Q: What surface does this 88-residue minibinder cover on its target, a CopG family transcriptional regulator from Sulfolobaceae?

Target: MARVNIAADAELMKELEKEAKSKGYTIYSLTNIALKAMLDLIQSGEDSTTLASLVDFYKITKDLDIIPVTSWYIESLVKLAYEKDSKALEQICEEAGQQISSYLKSRASTFDEIIEMYNSVRSVLPIKDIKVRQSSDSSLEIRVTGSGFSKESTFCTSIVFRKILEAYNFEILDMNYSAGGIIFTKVKLGKLS

Starting binder: GDDAEKEVKEILKDLKKDLKELKGDDDDDDAKFEVTIEMADGLVLLIVNFKGSDDEELIKEVRKLLRNAVKEIEDVDPDLNVQLVIIQ

Predicted structure:
């Protein structure tokens, strides 16, 4: 069995050994699994941060009971729901917003921490960018840019985003959205209710 | 009450001092970042704008100071609405 020596962080390797022993792995086997995963990602054209993003995203999918669907499938369902009963769709989007907001509140206490969470998984999300601009001393403009969103799914996403902002005590002064997952929001910090 | 408000103001004063040391003594347009601190009834808003800077060490250091200040304020008055926004 051909082996080579590599330098690694001592504290990281101590934790790897602990987990390997407890779960019936060798350090050798876990190290090679990790290296192969990174190599496969890099060879497919992904950058070195994608593996960490996938791990963080996987944890979120477990916590929120997310199931993957094709974009055509979910977009078709949202369009149908909007056409048949846009008020019922709005209520569903509000409930989704509440669920996501409750999850975020358990893990992020400030807006900065939400952005940090987003940045850790952005490479694997359909939300491609979130930009913030200060428009006055106490007001902010926030631009969300998505990929592959219809007008109807952007409508739903805007409701979810409103719920998140309100959960963090932002008062929405103005919100506009357009097809393509483009959402423009102006907010200020509101008082606790 | 009044004691909590005084403690929060002292925390914000210390934060401003620490941030000024990281900016240097220059408060003109060449500053590396801009700070906005809003305190009103029940609210504290901290905004730091790095104006597109790519100085990752400075951003990390400033973020640490800001997050520590948020924690201190929340410990003093957990009913206070404290928000931190960092613009890169």
């Amino acid at each position: 069995m051909a082996r080579v020596n590599i330098a690694a962080d001592a504290e990281l390797m101590k934790e790897l050994e602990k987990e390997a022993k407890s779960k019936g792995y060798t350090i050798y086997s876990l190290t090679n699994i990790a290296l192969k995963a990174m190599l496969d990602l890099i060879q497919s054209g992904e950058d070195s941060t994608t593996l960490a993003s996938l791990v963080d995203f996987y944890k979120i999918t477990k916590d929120l009971d997310i199931i993957p669907v094709t974009s055509w499938y979910i977009e078709s369902l949202v369009k149908l729901a909007y056409e048949k009963d846009s008020k019922a769709l709005e209520q569903i989007c509000e409930e989704a917003g509440q669920q996501i907001s409750s999850y975020l509140k358990s893990r992020a206490s400030t807006f900065d921490e939400i952005i940090e969470m987003y940045n850790s998984v952005r490479s694997v999300l359909p939300i491609k960018d979130i930009k913030v601009r200060q428009s006055s001393d106490s007001s902010l403009e926030i631009r969300v840019t998505g990929s592959g969103f219809s007008k109807e799914s952007t409508f739903c996403t805007s409701i979810v985003f409103r719920k998140i902002l309100e959960a963090y005590n932002f008062e929405i002064l103005d919100m506009n959205y357009s097809a393509g997952g483009i959402i423009f929001t102006k907010v200020k910090l509101g008082k606790l209710s | 009450g009044d004691d909590a408000e005084k403690e929060v103001k002292e925390i914000l004063k210390d934060l401003k001092k620490d941030l000024k040391e990281l900016k240097g003594d220059d408060d003109d347009d060449d500053a590396k970042f801009e700070v906005t601190i809003e305190m009103a009834d029940g609210l504290v808003l901290l905004i730091v704008n790095f104006k597109g800077s790519d100085d990752e060490e400075l951003i990390k250091e400033v973020r640490k100071l800001l997050r520590n200040a948020v924690k201190e304020i929340e410990d003093v008055d957990p009913d206070l609405n404290v928000q931190l926004v960092i613009i890169q």

A: It covers acidic helical residues, partly hydrophobic strands and neighbouring loops, using three strands and a helix of its own. All structures and binding effects here are inferred by computation rather than measured.

Q: In the first round, does the Leu43Gln binder hold the target more tightly than the starting design does?

A: No, it is predicted to bind about as tightly. On the binder's second strand, either side chain rests against target Leu189 and Lys191. Glutamine adds a hydrogen bond to the target's Gly190 backbone without evident benefit, so the starting design remains the incumbent, the best so far.

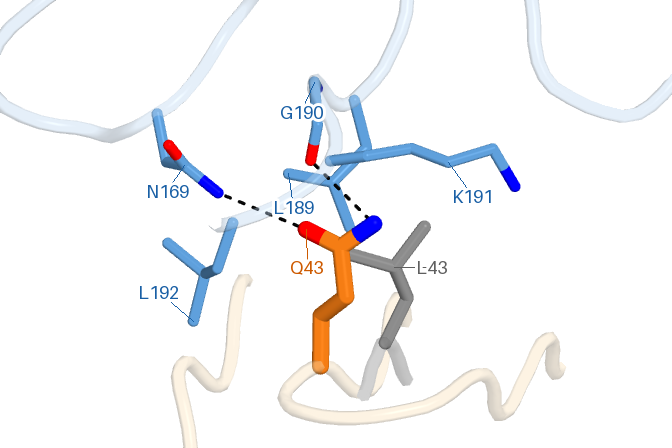
Leu43Gln near target Leu189, Gly190 and Lys191, with the old side chain gray, the new one orange and target residues blue. Throughout, dashed lines are the polar contacts of just the one model drawn; only those that persist from model to model count as bonds in the text.

Q: Do Glu38Asn and Leu43Val together strengthen or weaken the complex?

A: They strengthen it in the model, and both enter the incumbent. On the binder's first strand, Glu38 puts a negative charge near target Asp137, whereas neutral asparagine hydrogen-bonds to that residue's backbone. Valine keeps leucine's contacts and also touches target Gly190, while binder Gln83 loses a hydrogen bond to the target's Tyr168 backbone. Relief of repulsion is plausible, but this round cannot separate the mutations.

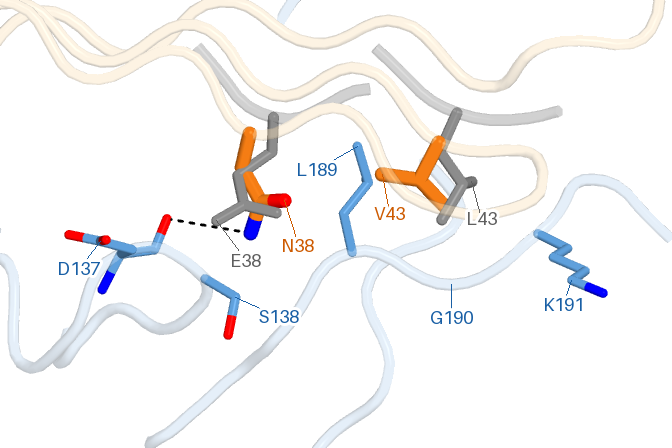
Glu38Asn and Leu43Val with target Asp137, Ser138 and Leu189 through Lys191.

Q: Suppose Val85Trp is present. Does that make a poorer binder?

A: Yes, a far poorer one by prediction. Val85, on the binder's third strand, nestles against target Phe111 and Leu140. Tryptophan may be too bulky for this hydrophobic spot, though the variant cannot be placed reliably enough to tell. Valine stays.

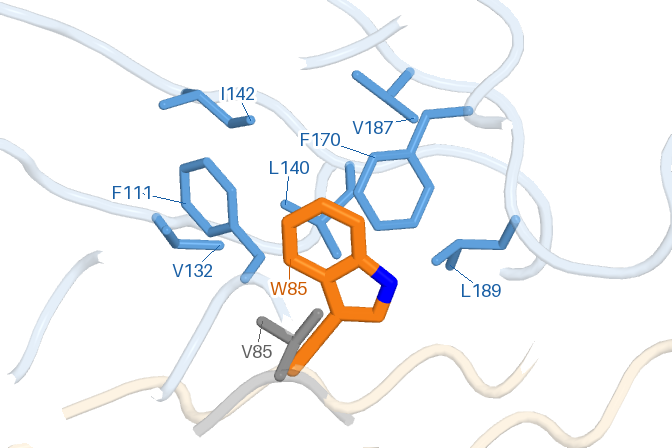
Val85Trp among target Phe111, Leu140 and Phe170.

Q: Does the Thr36Ile variant bind more tightly than the incumbent?

A: No, its predicted binding is much weaker. Thr36, on the binder's first strand, hydrogen-bonds to target Gln134 and touches Asp137. Isoleucine only grazes Gln134, which suggests that threonine's hydroxyl matters here.

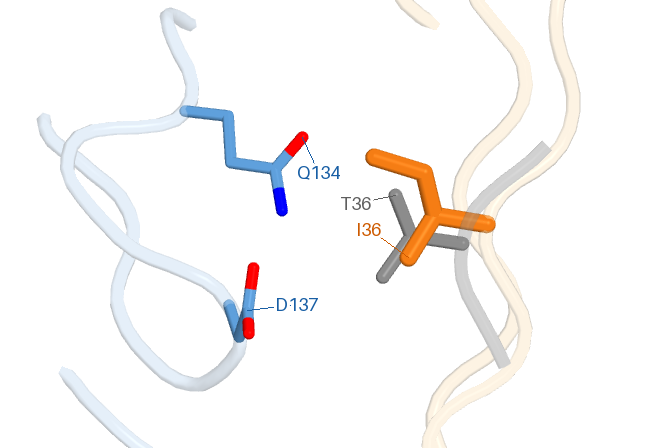
Thr36Ile beside target Gln134 and Asp137.

Q: Does Arg67His strengthen or weaken the complex?

A: It is predicted to weaken it. From the binder's second helix, Arg67 forms salt bridges with target Asp112 and Glu116. Histidine hydrogen-bonds to Asp112 and touches neighbouring Glu113, but a shorter, mostly neutral side chain probably suits this acidic patch less well, even with binder Arg63 picking up Glu116.

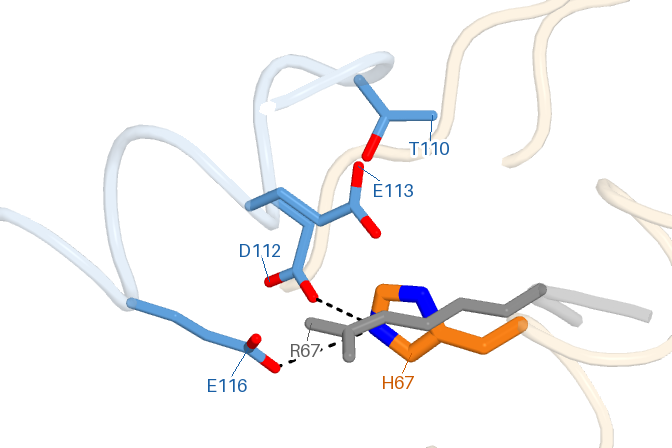
Arg67His facing target Asp112, Glu113 and Glu116.

Q: With Ile87Tyr in place, does binding suffer?

A: No, it is expected to be about as good as before. Both residues lie along target Val132, Arg133 and Gln134 from the binder's third strand. Tyrosine adds a hydrogen bond to the Gln134 backbone, while binder Val43 loses touch with target Lys191. The site seems to tolerate a ring without rewarding it, and isoleucine stays.

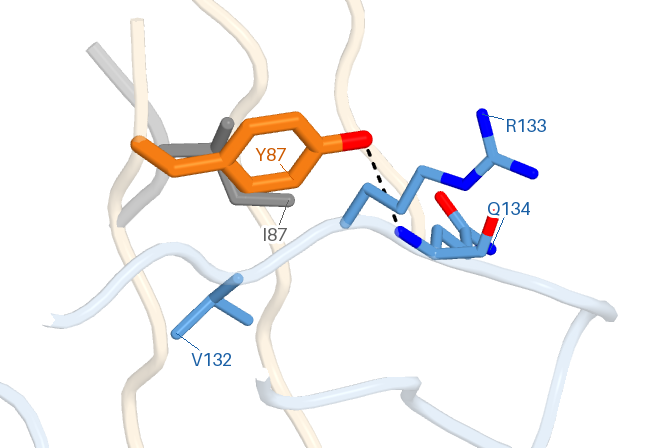
Ile87Tyr alongside target Val132, Arg133 and Gln134.

Q: Is binding tighter with Arg67Tyr?

A: No, it is computed to be less tight. Tyrosine hydrogen-bonds to target Thr110 and Asp112 and touches Glu113, but arginine's salt bridges disappear, and binder Arg63 again pairs with target Glu116. Together with histidine, this suggests that hydrogen bonds cannot replace the positive charge here.

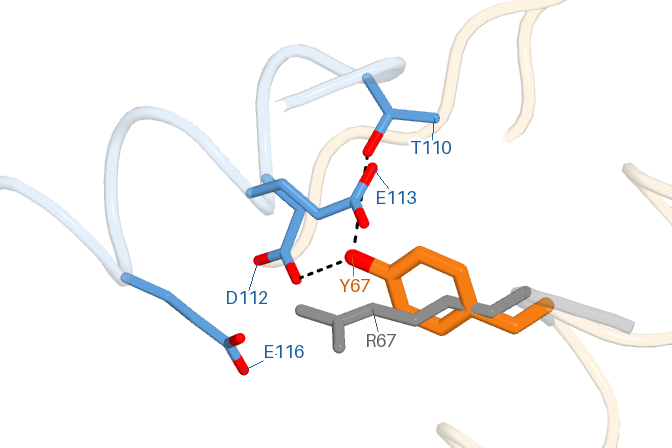
Arg67Tyr with target Thr110, Asp112, Glu113 and Glu116.

Q: Is the complex stronger or weaker with Asp41Tyr?

A: Much weaker, according to the prediction. Asp41, in a binder loop, leans against target Lys191 and forms a salt bridge with it. Tyrosine finds no lasting contact with the target, so losing that pairing is the likely cost.

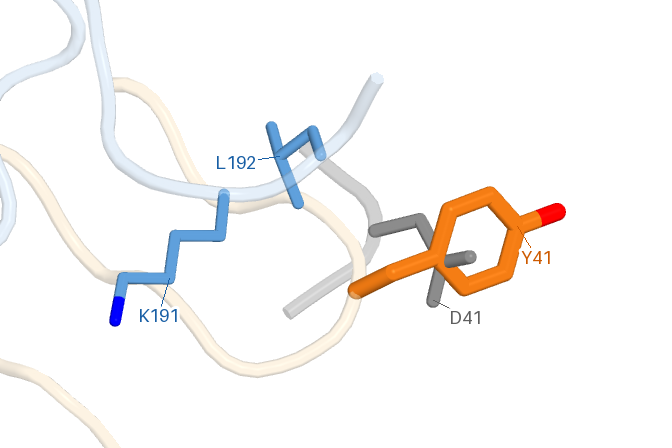
Asp41Tyr near target Lys191 and Leu192.

Q: Suppose the incumbent carries Asn38Leu. Is it a poorer binder?

A: Yes, its modelled binding is poorer. Leucine touches target Asp137 and Ser138, but its side chain cannot make asparagine's hydrogen bond to the Asp137 backbone. This polar loop appears to prefer a polar partner.

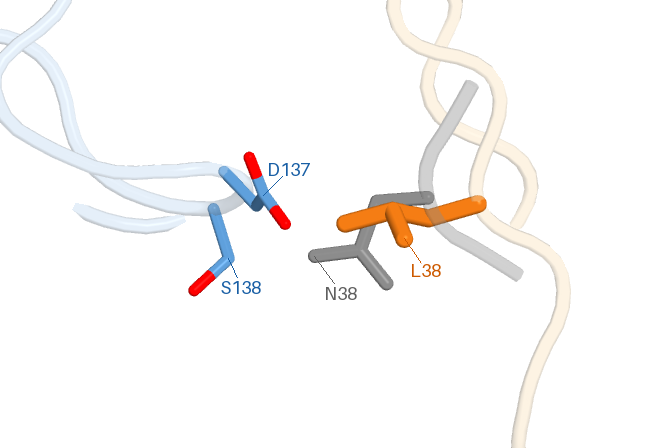
Asn38Leu beside target Asp137 and Ser138.

Q: Do Asp41Pro and Leu45Gln together give tighter binding?

A: No, predicted binding is far weaker. In the incumbent, Asp41 pairs with target Lys191, and Leu45, on the binder's second strand, sits against target Ser138 and Leu189. The variant has no dependable bound arrangement. Proline removes a charge and constrains the loop, while glutamine makes a hydrophobic contact polar; either or both could be responsible.

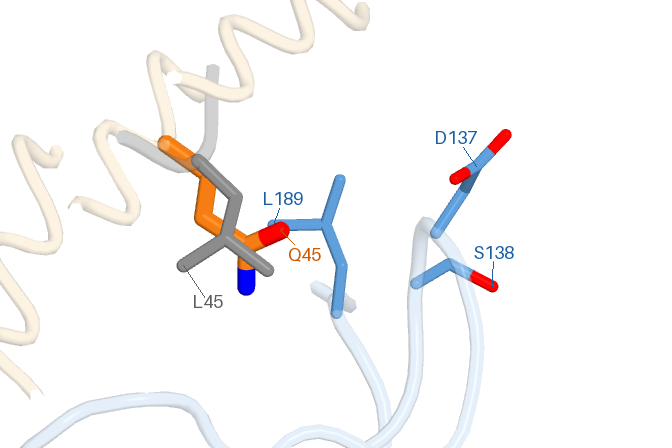
Leu45Gln with target Asp137, Ser138 and Leu189.

Q: Does Glu34Asn strengthen or weaken the complex?

A: It strengthens the modelled complex and is carried forward. Neither residue at this position on the binder's first strand touches the target consistently, and binder Val43 loses contact with target Lys191, so the contacts do not explain the gain.

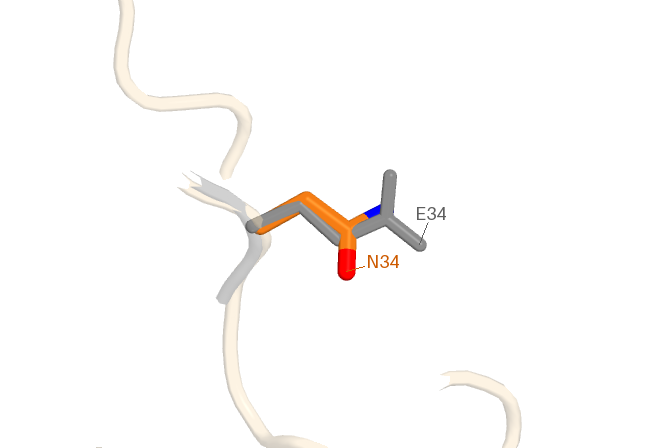
Glu34Asn, with no target residue close enough to draw.

Q: If Asn38Glu now restores the original residue, is the binder poorer?

A: Yes, it is predicted to be far poorer. Asparagine touches target Ser138 in this incumbent, while glutamate brings its charge up against target Asp137. This isolates one mutation from the earlier pair and supports charge repulsion as the explanation. Asparagine stays.

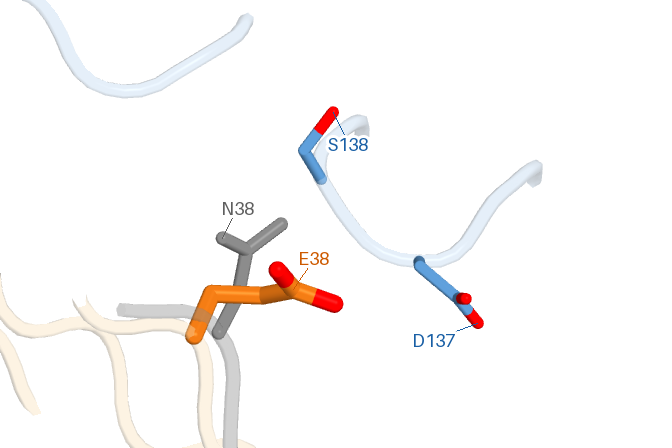
Asn38Glu next to target Asp137 and Ser138.

Q: Does the Glu74Arg variant bind more tightly than the incumbent?

A: Yes, it is predicted to, and it becomes the incumbent. On the binder's second helix, Glu74 has no stable target contact, whereas arginine reaches the backbone of target Ser109 with a hydrogen bond. Binder Arg63 and Arg67 gain packing against target Asp112 and Glu113 respectively, and binder Gln83 regains its bond to target Tyr168. Reversing the charge may also suit the acidic surface nearby.

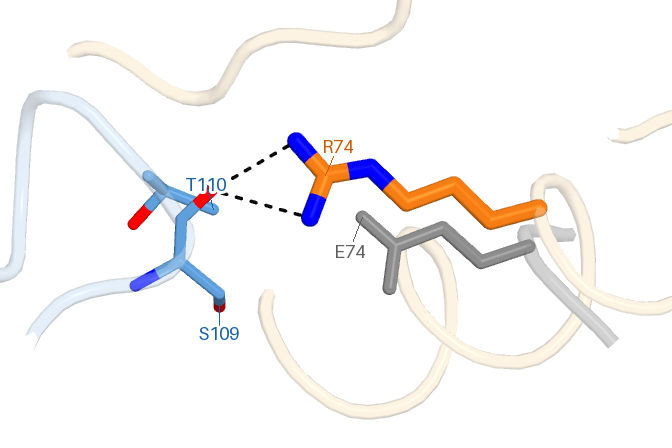
Glu74Arg near target Ser109 and Thr110.

Q: Does Gln83Val make the complex stronger or weaker?

A: Far weaker in the model. From the binder's third strand, glutamine hydrogen-bonds to the backbones of target Phe111 and Tyr168 while resting on Phe170 and Leu189. Valine keeps the hydrophobic contacts but loses those bonds, so packing alone seems insufficient.

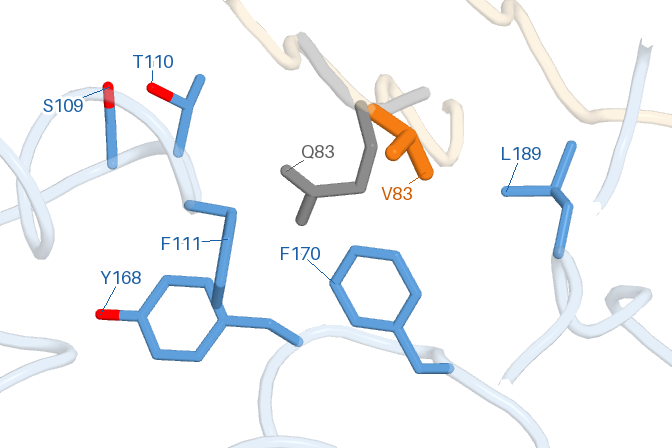
Gln83Val among target Phe111, Tyr168, Phe170 and Leu189.

Q: Suppose Ile87Val is present. Does the binder become poorer?

A: No, predicted binding is about the same, and the incumbent stands. The shorter valine keeps target Val132 and Arg133 but no longer reaches Gln134. Binder Thr36 also loses its hydrogen bond to Gln134, while binder Arg63 gains a salt bridge with target Glu116, perhaps in compensation. That lost bond alone may therefore not explain the Thr36Ile result.

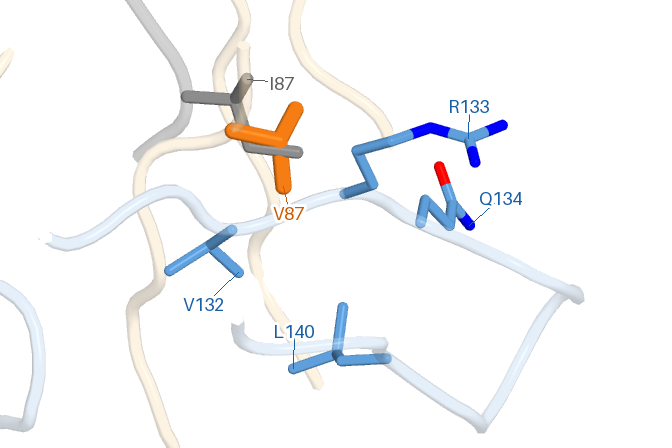
Ile87Val with target Val132, Arg133, Gln134 and Leu140.

Q: Which design is best overall?

A: The one carrying Glu34Asn, Glu38Asn, Leu43Val and Glu74Arg. It is predicted to bind far better than the start, with a confidently modelled interface.

Its sequence is: GDDAEKEVKEILKDLKKDLKELKGDDDDDDAKFNVTINMADGVVLLIVNFKGSDDEELIKEVRKLLRNAVKEIRDVDPDLNVQLVIIQ

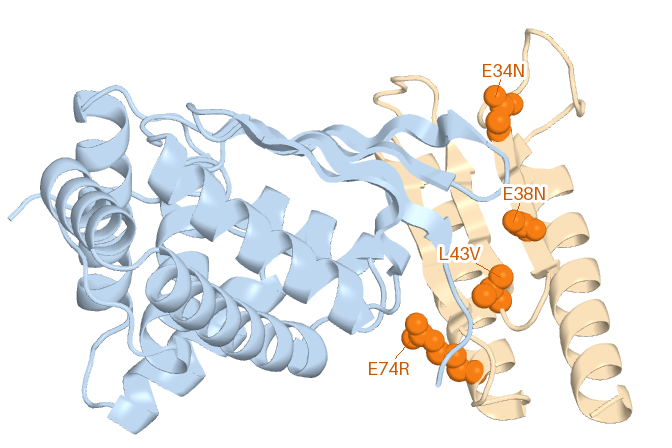
The whole final complex, with the target pale blue, the binder pale orange and side chains that differ from the start as orange spheres.

Q: What does this target want from a binder?

A: The predictions favor arginines on the binder's second helix: Arg63 and Arg67 facing the acidic patch around target Asp112, and Arg74 reaching target Ser109.

On the binder's third strand, they favor Gln83 for its hydrogen bonds to the target backbone, and compact, hydrophobic Val85 against target Phe111 and Leu140. Between them, binder Leu84 bonds backbone to backbone with target Asp112. Binder position 87 is more forgiving, accepting isoleucine, valine or tyrosine.

Elsewhere on the binder, they favor small, polar Thr36, neutral asparagines at 34 and 38, and Asp41 beside target Lys191. Binder Val43 and Leu45 cover target Leu189, though neither is shown to be essential on its own.

They disfavor negative charge near target Asp137, great bulk at binder position 85, loss of the charges at 41 and 67, and hydrophobic replacements for the polar side chains at 36, 38 and 83. An added hydrogen bond does not by itself ensure better predicted binding.